# Reshaping an antibody interface against a Geobacillus ferredoxin-type protein

The target was a 2Fe-2S ferredoxin-type domain-containing protein from Geobacillus, and the sequence used may be just one domain of it.

Target sequence: MQIEQQGKTFTVQRTPGVSLLDTALGQGVLLDHKCKKGTCGRCMVTVLAGAHLLAPKTRREREKTSAPSKRLACQAQMK

Starting antibody Fv: VH: EVQLVESGGGLIQPGGSLRLSCAASGLTLGIYAISWVRQAPGKGLEWVSVILILGKTYYADSVKGRFTISRDNSKNTLYLQMNSLRAEDTAVYYCARDPYKFDSWGQGTLVTVSS VL: DIQMTQSPSSLSASVGDRVTITCQASQDIRDSLNWYQQKPGKAPKLLIYDADDLATGVPSRFSGSGSGTDFTFTISSLQPEDIATYYCQQLREYPFTFGQGTRLEIK

The predicted pose of the binder on its target:
Amino acid sequence: MQIEQQGKTFTVQRTPGVSLLDTALGQGVLLDHKCKKGTCGRCMVTVLAGAHLLAPKTRREREKTSAPSKRLACQAQMK
Amino acid sequence: EVQLVESGGGLIQPGGSLRLSCAASGLTLGIYAISWVRQAPGKGLEWVSVILILGKTYYADSVKGRFTISRDNSKNTLYLQMNSLRAEDTAVYYCARDPYKFDSWGQGTLVTVSS
Amino acid sequence: DIQMTQSPSSLSASVGDRVTITCQASQDIRDSLNWYQQKPGKAPKLLIYDADDLATGVPSRFSGSGSGTDFTFTISSLQPEDIATYYCQQLREYPFTFGQGTRLEIK
């Protein structure tokens, strides 16, 4: 899976049943984050490749963005 | 369960070389980052190095140019090649899982650099 | 590199006391700060991650707070088994620097 945050591109390997944020941090990918509850928006990323590996947007994600490629890393669960 | 086992420590003279190993089980090094952390006797913790899943490396300034981190995914083993050793490199060397939510440390292996 | 400064370097307190240790970062690390406990001859143990999140199995008397550059670790009611050295670590950027440690003793 390829993602972009703040102009930087990262690659993460999927870990089923784990959030995208937890996956990235466990692999040493230092995504910007704060609340981890879907309320602050700081963990927003753009999914460049592998969007099918993520569960559908949560309600909190839909409240923060309508853009199809943008996800809140703390809310996006990996399949 | 995750287990990390360090080996390869010992006594070496200044200027010498030593290679440490960290054998992992219950955790795949191809998808989880593991760091080297050291602690000189009676002193605090010092982060040393990490290798990320695509091969990018980071080092503490105190070891840059002398230490090389690597991994062998087929053996699920992390390595630290230590060259040009100095007395200040004397420490217990731990390998540790990136501790965001999950905490796993090895038992440590002692490196003593002494004339 | 981000410098982490712990205070105090050592501390002596009685069982039941509230204990507070502080950690200051040389630049904004957001919430990317962990607290560890280390007993003699043992590897460190994670107590708190992301400034205020309690690690699995850690007693609720341990807590963390702060954001940005100033962080606090608290033991609400000190127990005899809490004698240890405590470290903070920033995880905002590599290298993941530690504070110098705080040695906690019980009177």

The site spanned a strand around Thr11, a helical stretch from Leu25 to Gln27, and the loop that follows, which holds Gly28, Leu30, Asp32, His33 and Lys36. Asp22 and Arg42 added charges nearby. Antibody residues are labelled VH or VL and numbered sequentially along each chain, and all unlabelled residues are the target's.

Every structure and every effect of a mutation described here was inferred by computation, and none was measured. Each variant was built on the current lead and compared with it, beginning with the starting Fv.

## 1. VH Y100H and VL D31E

Predicted affinity increased with VH Y100H and VL D31E, and this variant became the current lead. In CDR-H3, VH Tyr100 had hydrogen-bonded to Asp22 and lain against Leu25 and Lys36, whereas the smaller histidine kept only the Leu25 contact. In CDR-L1, VL Asp31 had merely grazed Lys34, but glutamate, one methylene longer, formed a salt bridge with Arg42. That extra reach plausibly helped, although the two mutations were not tested separately.

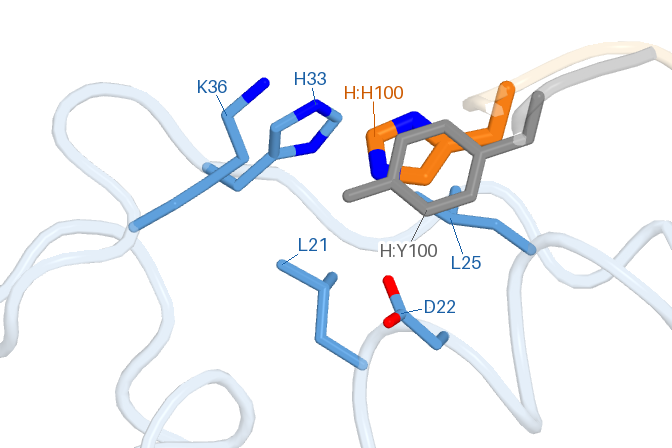
VH Y100H near Asp22, Leu25 and Lys36, with the old side chain in gray, the new one in orange and target residues in blue. In every panel, a dashed line is a polar contact in that particular model; only those that persist from model to model count as bonds in the text.

## 2. VH D98L and VL E93Q

Combining VH D98L with VL E93Q was predicted to improve binding, and both were carried forward. VH Asp98 had made no consistent contact, while leucine brushed the stretch from Leu25 to Gly28. Position 93 in CDR-L3 touched Leu30 lightly before and after, and VH His100 settled against Asp22. Both mutations removed a negative charge beside uncharged target surface, which may have lowered the cost of shedding water.

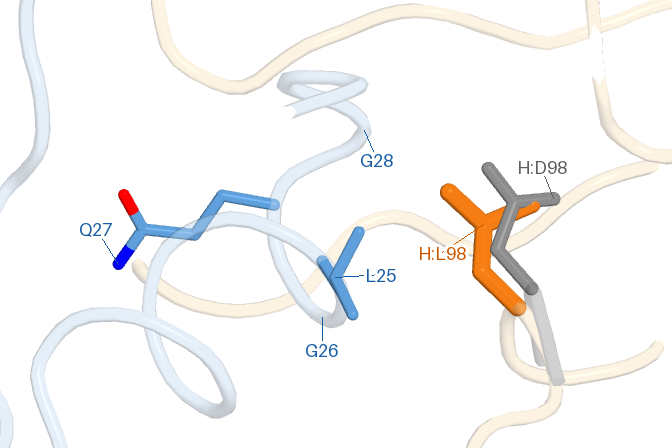
VH D98L beside Leu25, Gly26, Gln27 and Gly28.

## 3. VH L54G and VH L98M

Computed binding held about level with VH L54G and VH L98M, so the lead was unchanged. Glycine gave up the contact between VH Leu54, in CDR-H2, and Thr11. The flexible methionine fitted more closely against Gly26 and Gly28 than leucine had. Either a loss and a gain cancelled, or neither contact mattered much.

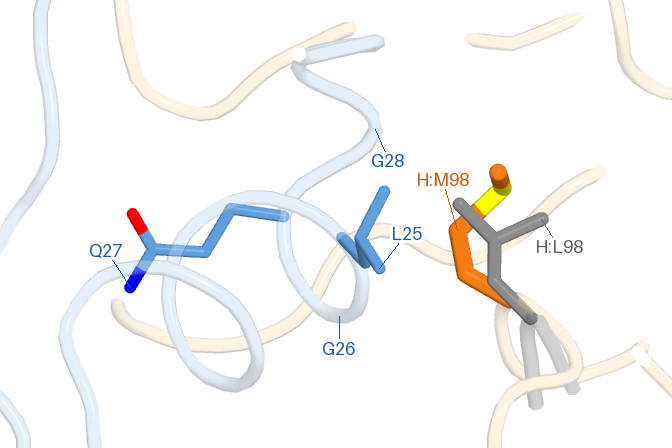
VH L98M alongside the stretch from Leu25 to Gly28.

## 4. VL S32L and VL F96L

The variant carrying VL S32L and VL F96L was expected to be a stronger binder and took over as the current lead. VL Ser32 had not engaged the target, but leucine reached His33, whose ring offers a flat face to a nonpolar side chain. Replacing VL Phe96 loosened the contact with Leu30. Meanwhile, VH Tyr32 moved against Gly26, and VH His100 no longer pressed on Asp22. Covering His33 was a likely benefit, though its share could not be isolated.

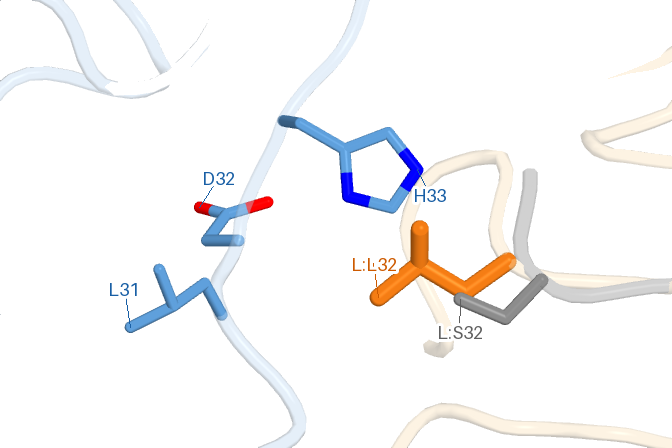
VL S32L next to Leu31, Asp32 and His33.

## 5. VH Y32T and VH L54H

VH Y32T with VH L54H left predicted affinity essentially unchanged, and neither was kept. Threonine only skimmed Gly26, where the tyrosine ring had rested, and histidine made weaker contact with Thr11 than leucine had. VH Ile31 gained contact with Gln13. The result suggested that neither the ring at VH 32 nor the leucine at VH 54 was essential.

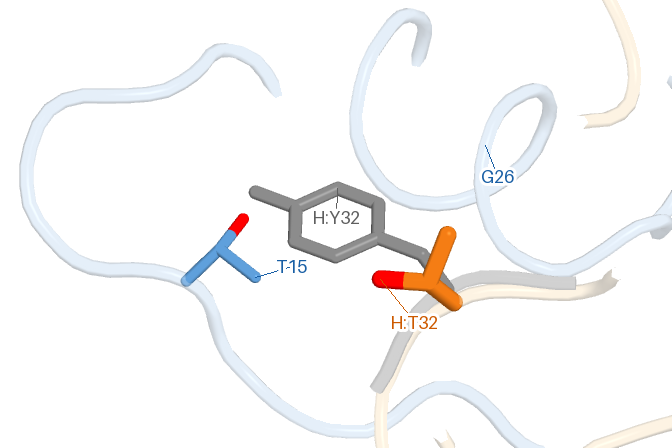
VH Y32T near Thr15 and Gly26.

## 6. VH Y32H and VH L52N

Computed binding went down with VH Y32H and VH L52N, and the lead stayed in place. Histidine loosened the Gly26 contact, much as threonine had. VH Leu52 had sat against Gly28, but asparagine left it and only brushed Gln27. Glycine exposes a patch of backbone that a nonpolar side chain can cover closely. Since a looser contact at VH 32 had been tolerated, uncovering this patch was the likelier cause.

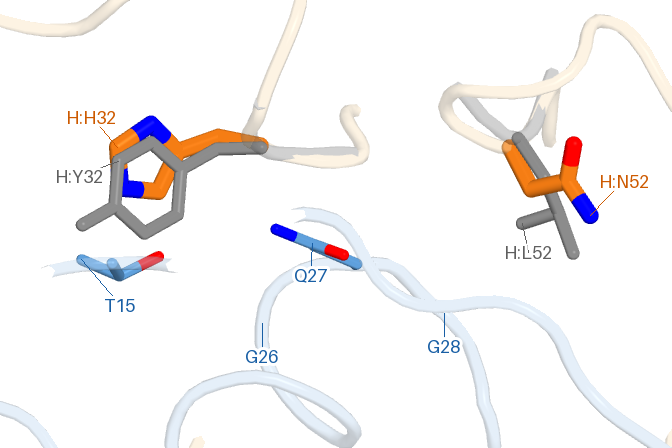
VH Y32H and VH L52N with Thr15, Gly26, Gln27 and Gly28.

## 7. VH I31P and VH Y32W

The CDR-H1 pair VH I31P and VH Y32W made little difference to predicted binding and was not adopted. Proline traded a backbone hydrogen bond to Gln27 for close contact with Gln13 and Gln27. Tryptophan spread beyond Gly26 onto Thr15 and Gln27, while VH Ile53 lost its contact with Gln27. Covering more surface with this loop brought no net gain.

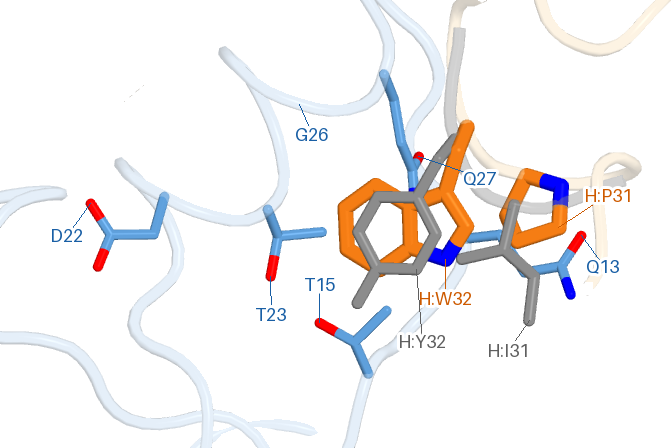
VH I31P and VH Y32W near Gln13, Thr15, Gly26 and Gln27.

## 8. VH K101T and VL Y94F

Predicted affinity fell sharply with VH K101T and VL Y94F, which were discarded. Threonine lost the salt bridge from VH Lys101 to Asp22. Phenylalanine still lay against Leu30 but lacked the hydroxyl through which VL Tyr94 had hydrogen-bonded to the Gly28 backbone. A backbone group left without a partner inside an interface can be costly, though either lost interaction could have contributed.

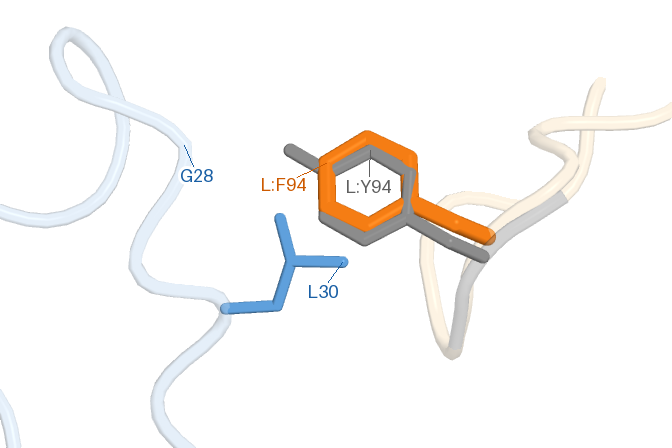
VL Y94F beside Gly28 and Leu30.

## 9. VH L52Y and VL Y49F

Together, VH L52Y and VL Y49F were predicted to impair binding, so the lead was retained. The framework residue VL 49 only grazed Lys36 in either form. Tyrosine at VH 52 kept the Gly28 contact and extended onto Gln27, but VH Ile31, VH Ala33 and VH Ile53 all lost interactions with Gln27. The bulky ring seemed to crowd out its neighbors.

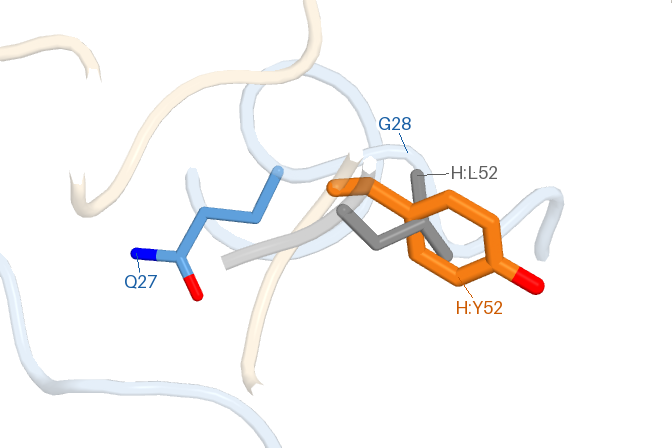
VH L52Y against Gln27 and Gly28.

## 10. VH L52F, VL R30T, VL Y94H and VL L96I

With VH L52F, VL R30T, VL Y94H and VL L96I, the Fv was expected to be a much weaker binder, and the set was dropped. Phenylalanine spread from Gly28 across Gly26 and Gln27, and the binding pose shifted. CDR-H1 lost its hold on those two residues, including the backbone hydrogen bond between VH Ala33 and Gly26, and VH Ile53 bonded to Gly26 instead.

VL Thr30 replaced a salt bridge to Asp32 with a hydrogen bond. VL His94 preserved the tyrosine's contacts, and VL 96 still just touched Leu30. Excess bulk at VH 52 was again a suspect, but only one of several.

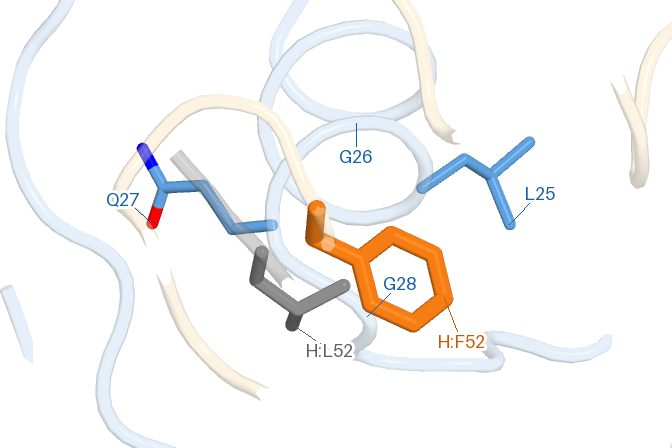
VH L52F near Leu25 to Gly28, with the previous binder laid onto the new pose.

## 11. VL Y94T and VL L96E

Computed binding dropped steeply with VL Y94T and VL L96E, and the lead stood. The complex could not be modelled reliably, so the new contacts were unknown. Threonine was probably too short to replace the tyrosine at Gly28 and Leu30, and glutamate would have put a charge beside the nonpolar Leu30.

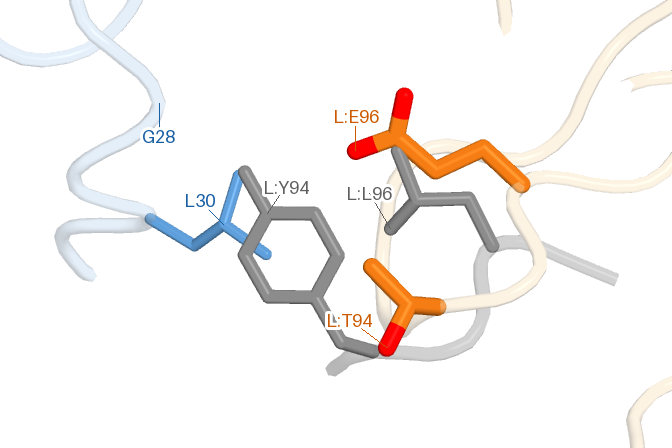
VL Y94T and VL L96E with Gly28 and Leu30.

## 12. VH Y32L, VH A33Q, VH L98T and VL Q93M

VH Y32L, VH A33Q, VH L98T and VL Q93M were predicted to impair binding severely, and none was kept. VH Leu32 still met Gly26, VH Gln33 retained the alanine's interactions with Gly26 and Gln27, and VL Met93 still skimmed Leu30. VH Thr98 lost a faint contact with Gly28, and VH Ile31 lost its hydrogen bond to Gln27. These small differences did not explain so large a decline.

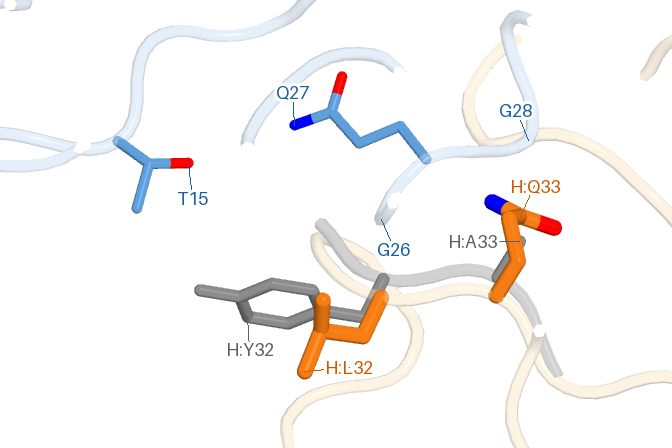
VH Y32L and VH A33Q near Thr15, Gly26, Gln27 and Gly28.

## 13. VL D50N and VL L91I

A large decrease in predicted affinity followed VL D50N and VL L91I, leaving the lead unchanged. In CDR-L2, asparagine kept the aspartate's interactions with His33 but, being neutral, lost the salt bridge to Lys36. VL 91 touched Leu30 only lightly in either form. VH His100 also let go of Asp22 and Leu25, and VH Ile31 of Gln27, while VH Leu54 and VH Pro99 gained contacts with Gln13 and Leu30, respectively. The missing charge was the simplest explanation, although the branched isoleucine may also have disturbed CDR-L3.

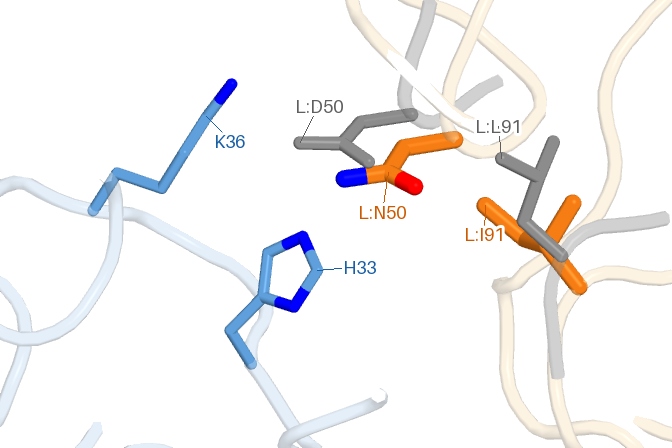
VL D50N and VL L91I, shown with His33 and Lys36.

## 14. VH I53L, VH L54D, VH L98N and VL L96Y

The combination of VH I53L, VH L54D, VH L98N and VL L96Y was expected to bind far more weakly and was set aside. No dependable model of the complex emerged. The original residues had provided nonpolar surface along Thr11, Gln13, Leu25, Gln27 and Leu30. Adding charge, polarity and bulk there at once may have spoiled the fit, but no single mutation could be blamed.

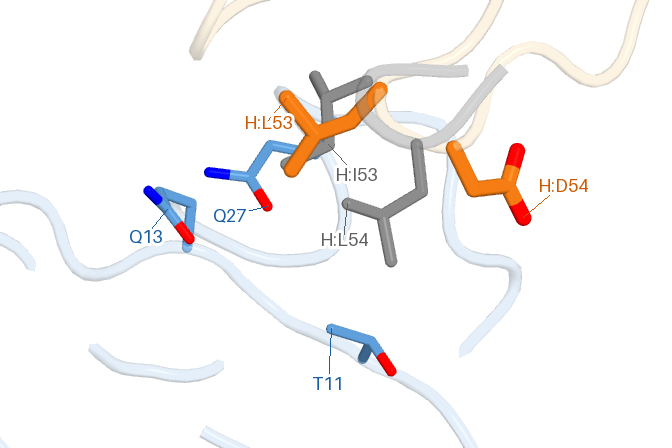
VH I53L and VH L54D with Thr11, Gln13 and Gln27.

## 15. VH K101P, VL L32Y, VL Y49R and VL Y94N

Computed binding went far down with VH K101P, VL L32Y, VL Y49R and VL Y94N, so the lead was kept. VL Tyr32 stayed against His33 and added hydrogen bonds to Asp32, Arg42 and the His33 backbone. However, VL Asn94 lost both Gly28 and Leu30, and VL Arg49 brought a positive charge close to Lys36. VH Pro101 exchanged the Asp22 salt bridge for simple contact with Val18 and Asp22, and VH His100 lost its hydrogen bond there. The losses and the charge repulsion apparently outweighed the new bonds.

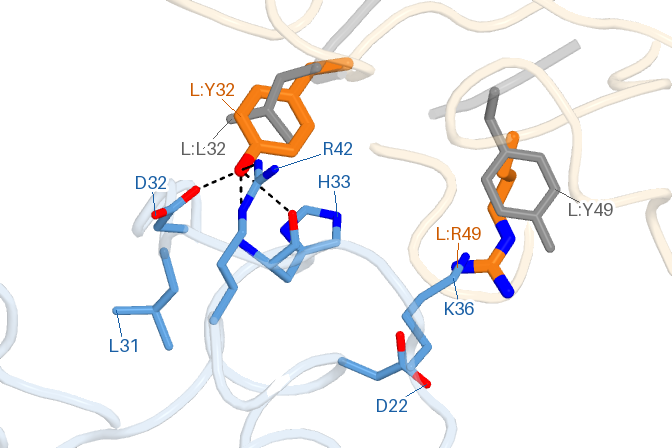
VL L32Y and VL Y49R near Asp32, His33, Lys36 and Arg42.

## 16. VH I31R, VH I53V, VH P99R and VH H100G

VH I31R, VH I53V, VH P99R and VH H100G raised predicted affinity, giving a new lead. The shorter VH Val53 gave up Gln13 but stayed against Gln27 and formed a backbone-to-backbone hydrogen bond with it. VH Leu54 extended its contact to Val12 and Gln13, and VL Leu91 closed on Leu30.

Neither arginine formed a salt bridge: VH Arg31 only brushed Gly26 and Gln27, losing the earlier hydrogen bond, and VH Arg99 skimmed Leu25 and Gly26. VH Gly100 lost the hydrogen bond to Asp22 and most of the Leu25 contact, and the VH Lys101 salt bridge disappeared. Closer seating of CDR-H2 may have more than compensated. The Asp22 interactions thus looked dispensable, at least here, making VL Tyr94 the likelier source of the loss in variant 8.

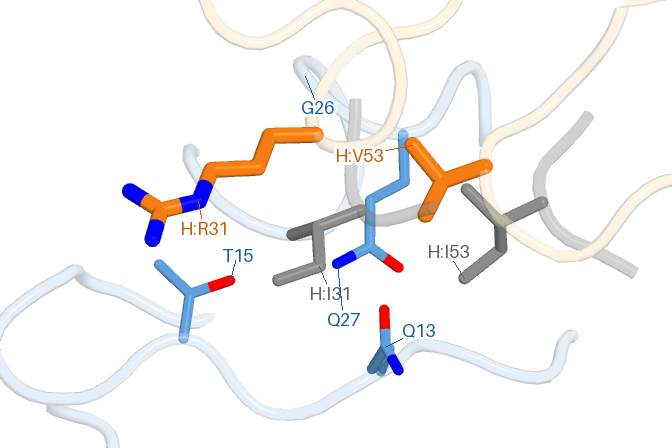
VH I31R and VH I53V near Gln13, Thr15, Gly26 and Gln27.

## The final design

Variant 16 was the best design overall, with a confidently modelled interface and much higher predicted affinity than the starting Fv. It carried VH I31R, I53V, D98L, P99R and Y100G, along with VL D31E, S32L, E93Q and F96L.

Final Fv: VH: EVQLVESGGGLIQPGGSLRLSCAASGLTLGRYAISWVRQAPGKGLEWVSVILVLGKTYYADSVKGRFTISRDNSKNTLYLQMNSLRAEDTAVYYCARLRGKFDSWGQGTLVTVSS VL: DIQMTQSPSSLSASVGDRVTITCQASQDIRELLNWYQQKPGKAPKLLIYDADDLATGVPSRFSGSGSGTDFTFTISSLQPEDIATYYCQQLRQYPLTFGQGTRLEIK

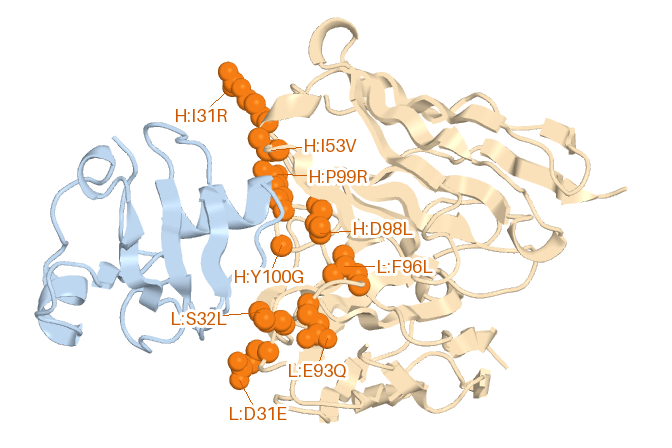
The final complex, with the target in pale blue, the binder in pale orange and side chains that differ from the start as orange spheres.

## What this target wants from a binder

Around Gly26 to Gly28, the predictions favored compact residues that let the backbones meet. VH Ala33 and VH Val53 hydrogen-bonded to Gly26 and Gln27, while VH Leu52 covered Gly28. Leucine or methionine suited VH 98. VH Leu54 lay along Thr11 to Gln13, although it and VH Tyr32 tolerated some substitution.

Along the following loop, the predictions favored tyrosine at VL 94, which both covered Leu30 and bonded to the Gly28 backbone, with leucines at VL 91 and VL 32 against Leu30 and His33. They also favored complementary charges: VL Asp50 and VL Asp53 for Lys36, VL Glu31 for Arg42, and VL Arg30 for Asp32.

The changes to avoid, by these predictions, were aromatic or small polar residues at VH 52, replacement of VL Tyr94, loss of the acid at VL 50, and added charge beside Leu30 or positive charge beside Lys36. Because mutations always came in groups, these preferences remained inferences, best supported where the same pattern recurred, as at VH 52 and VL 94.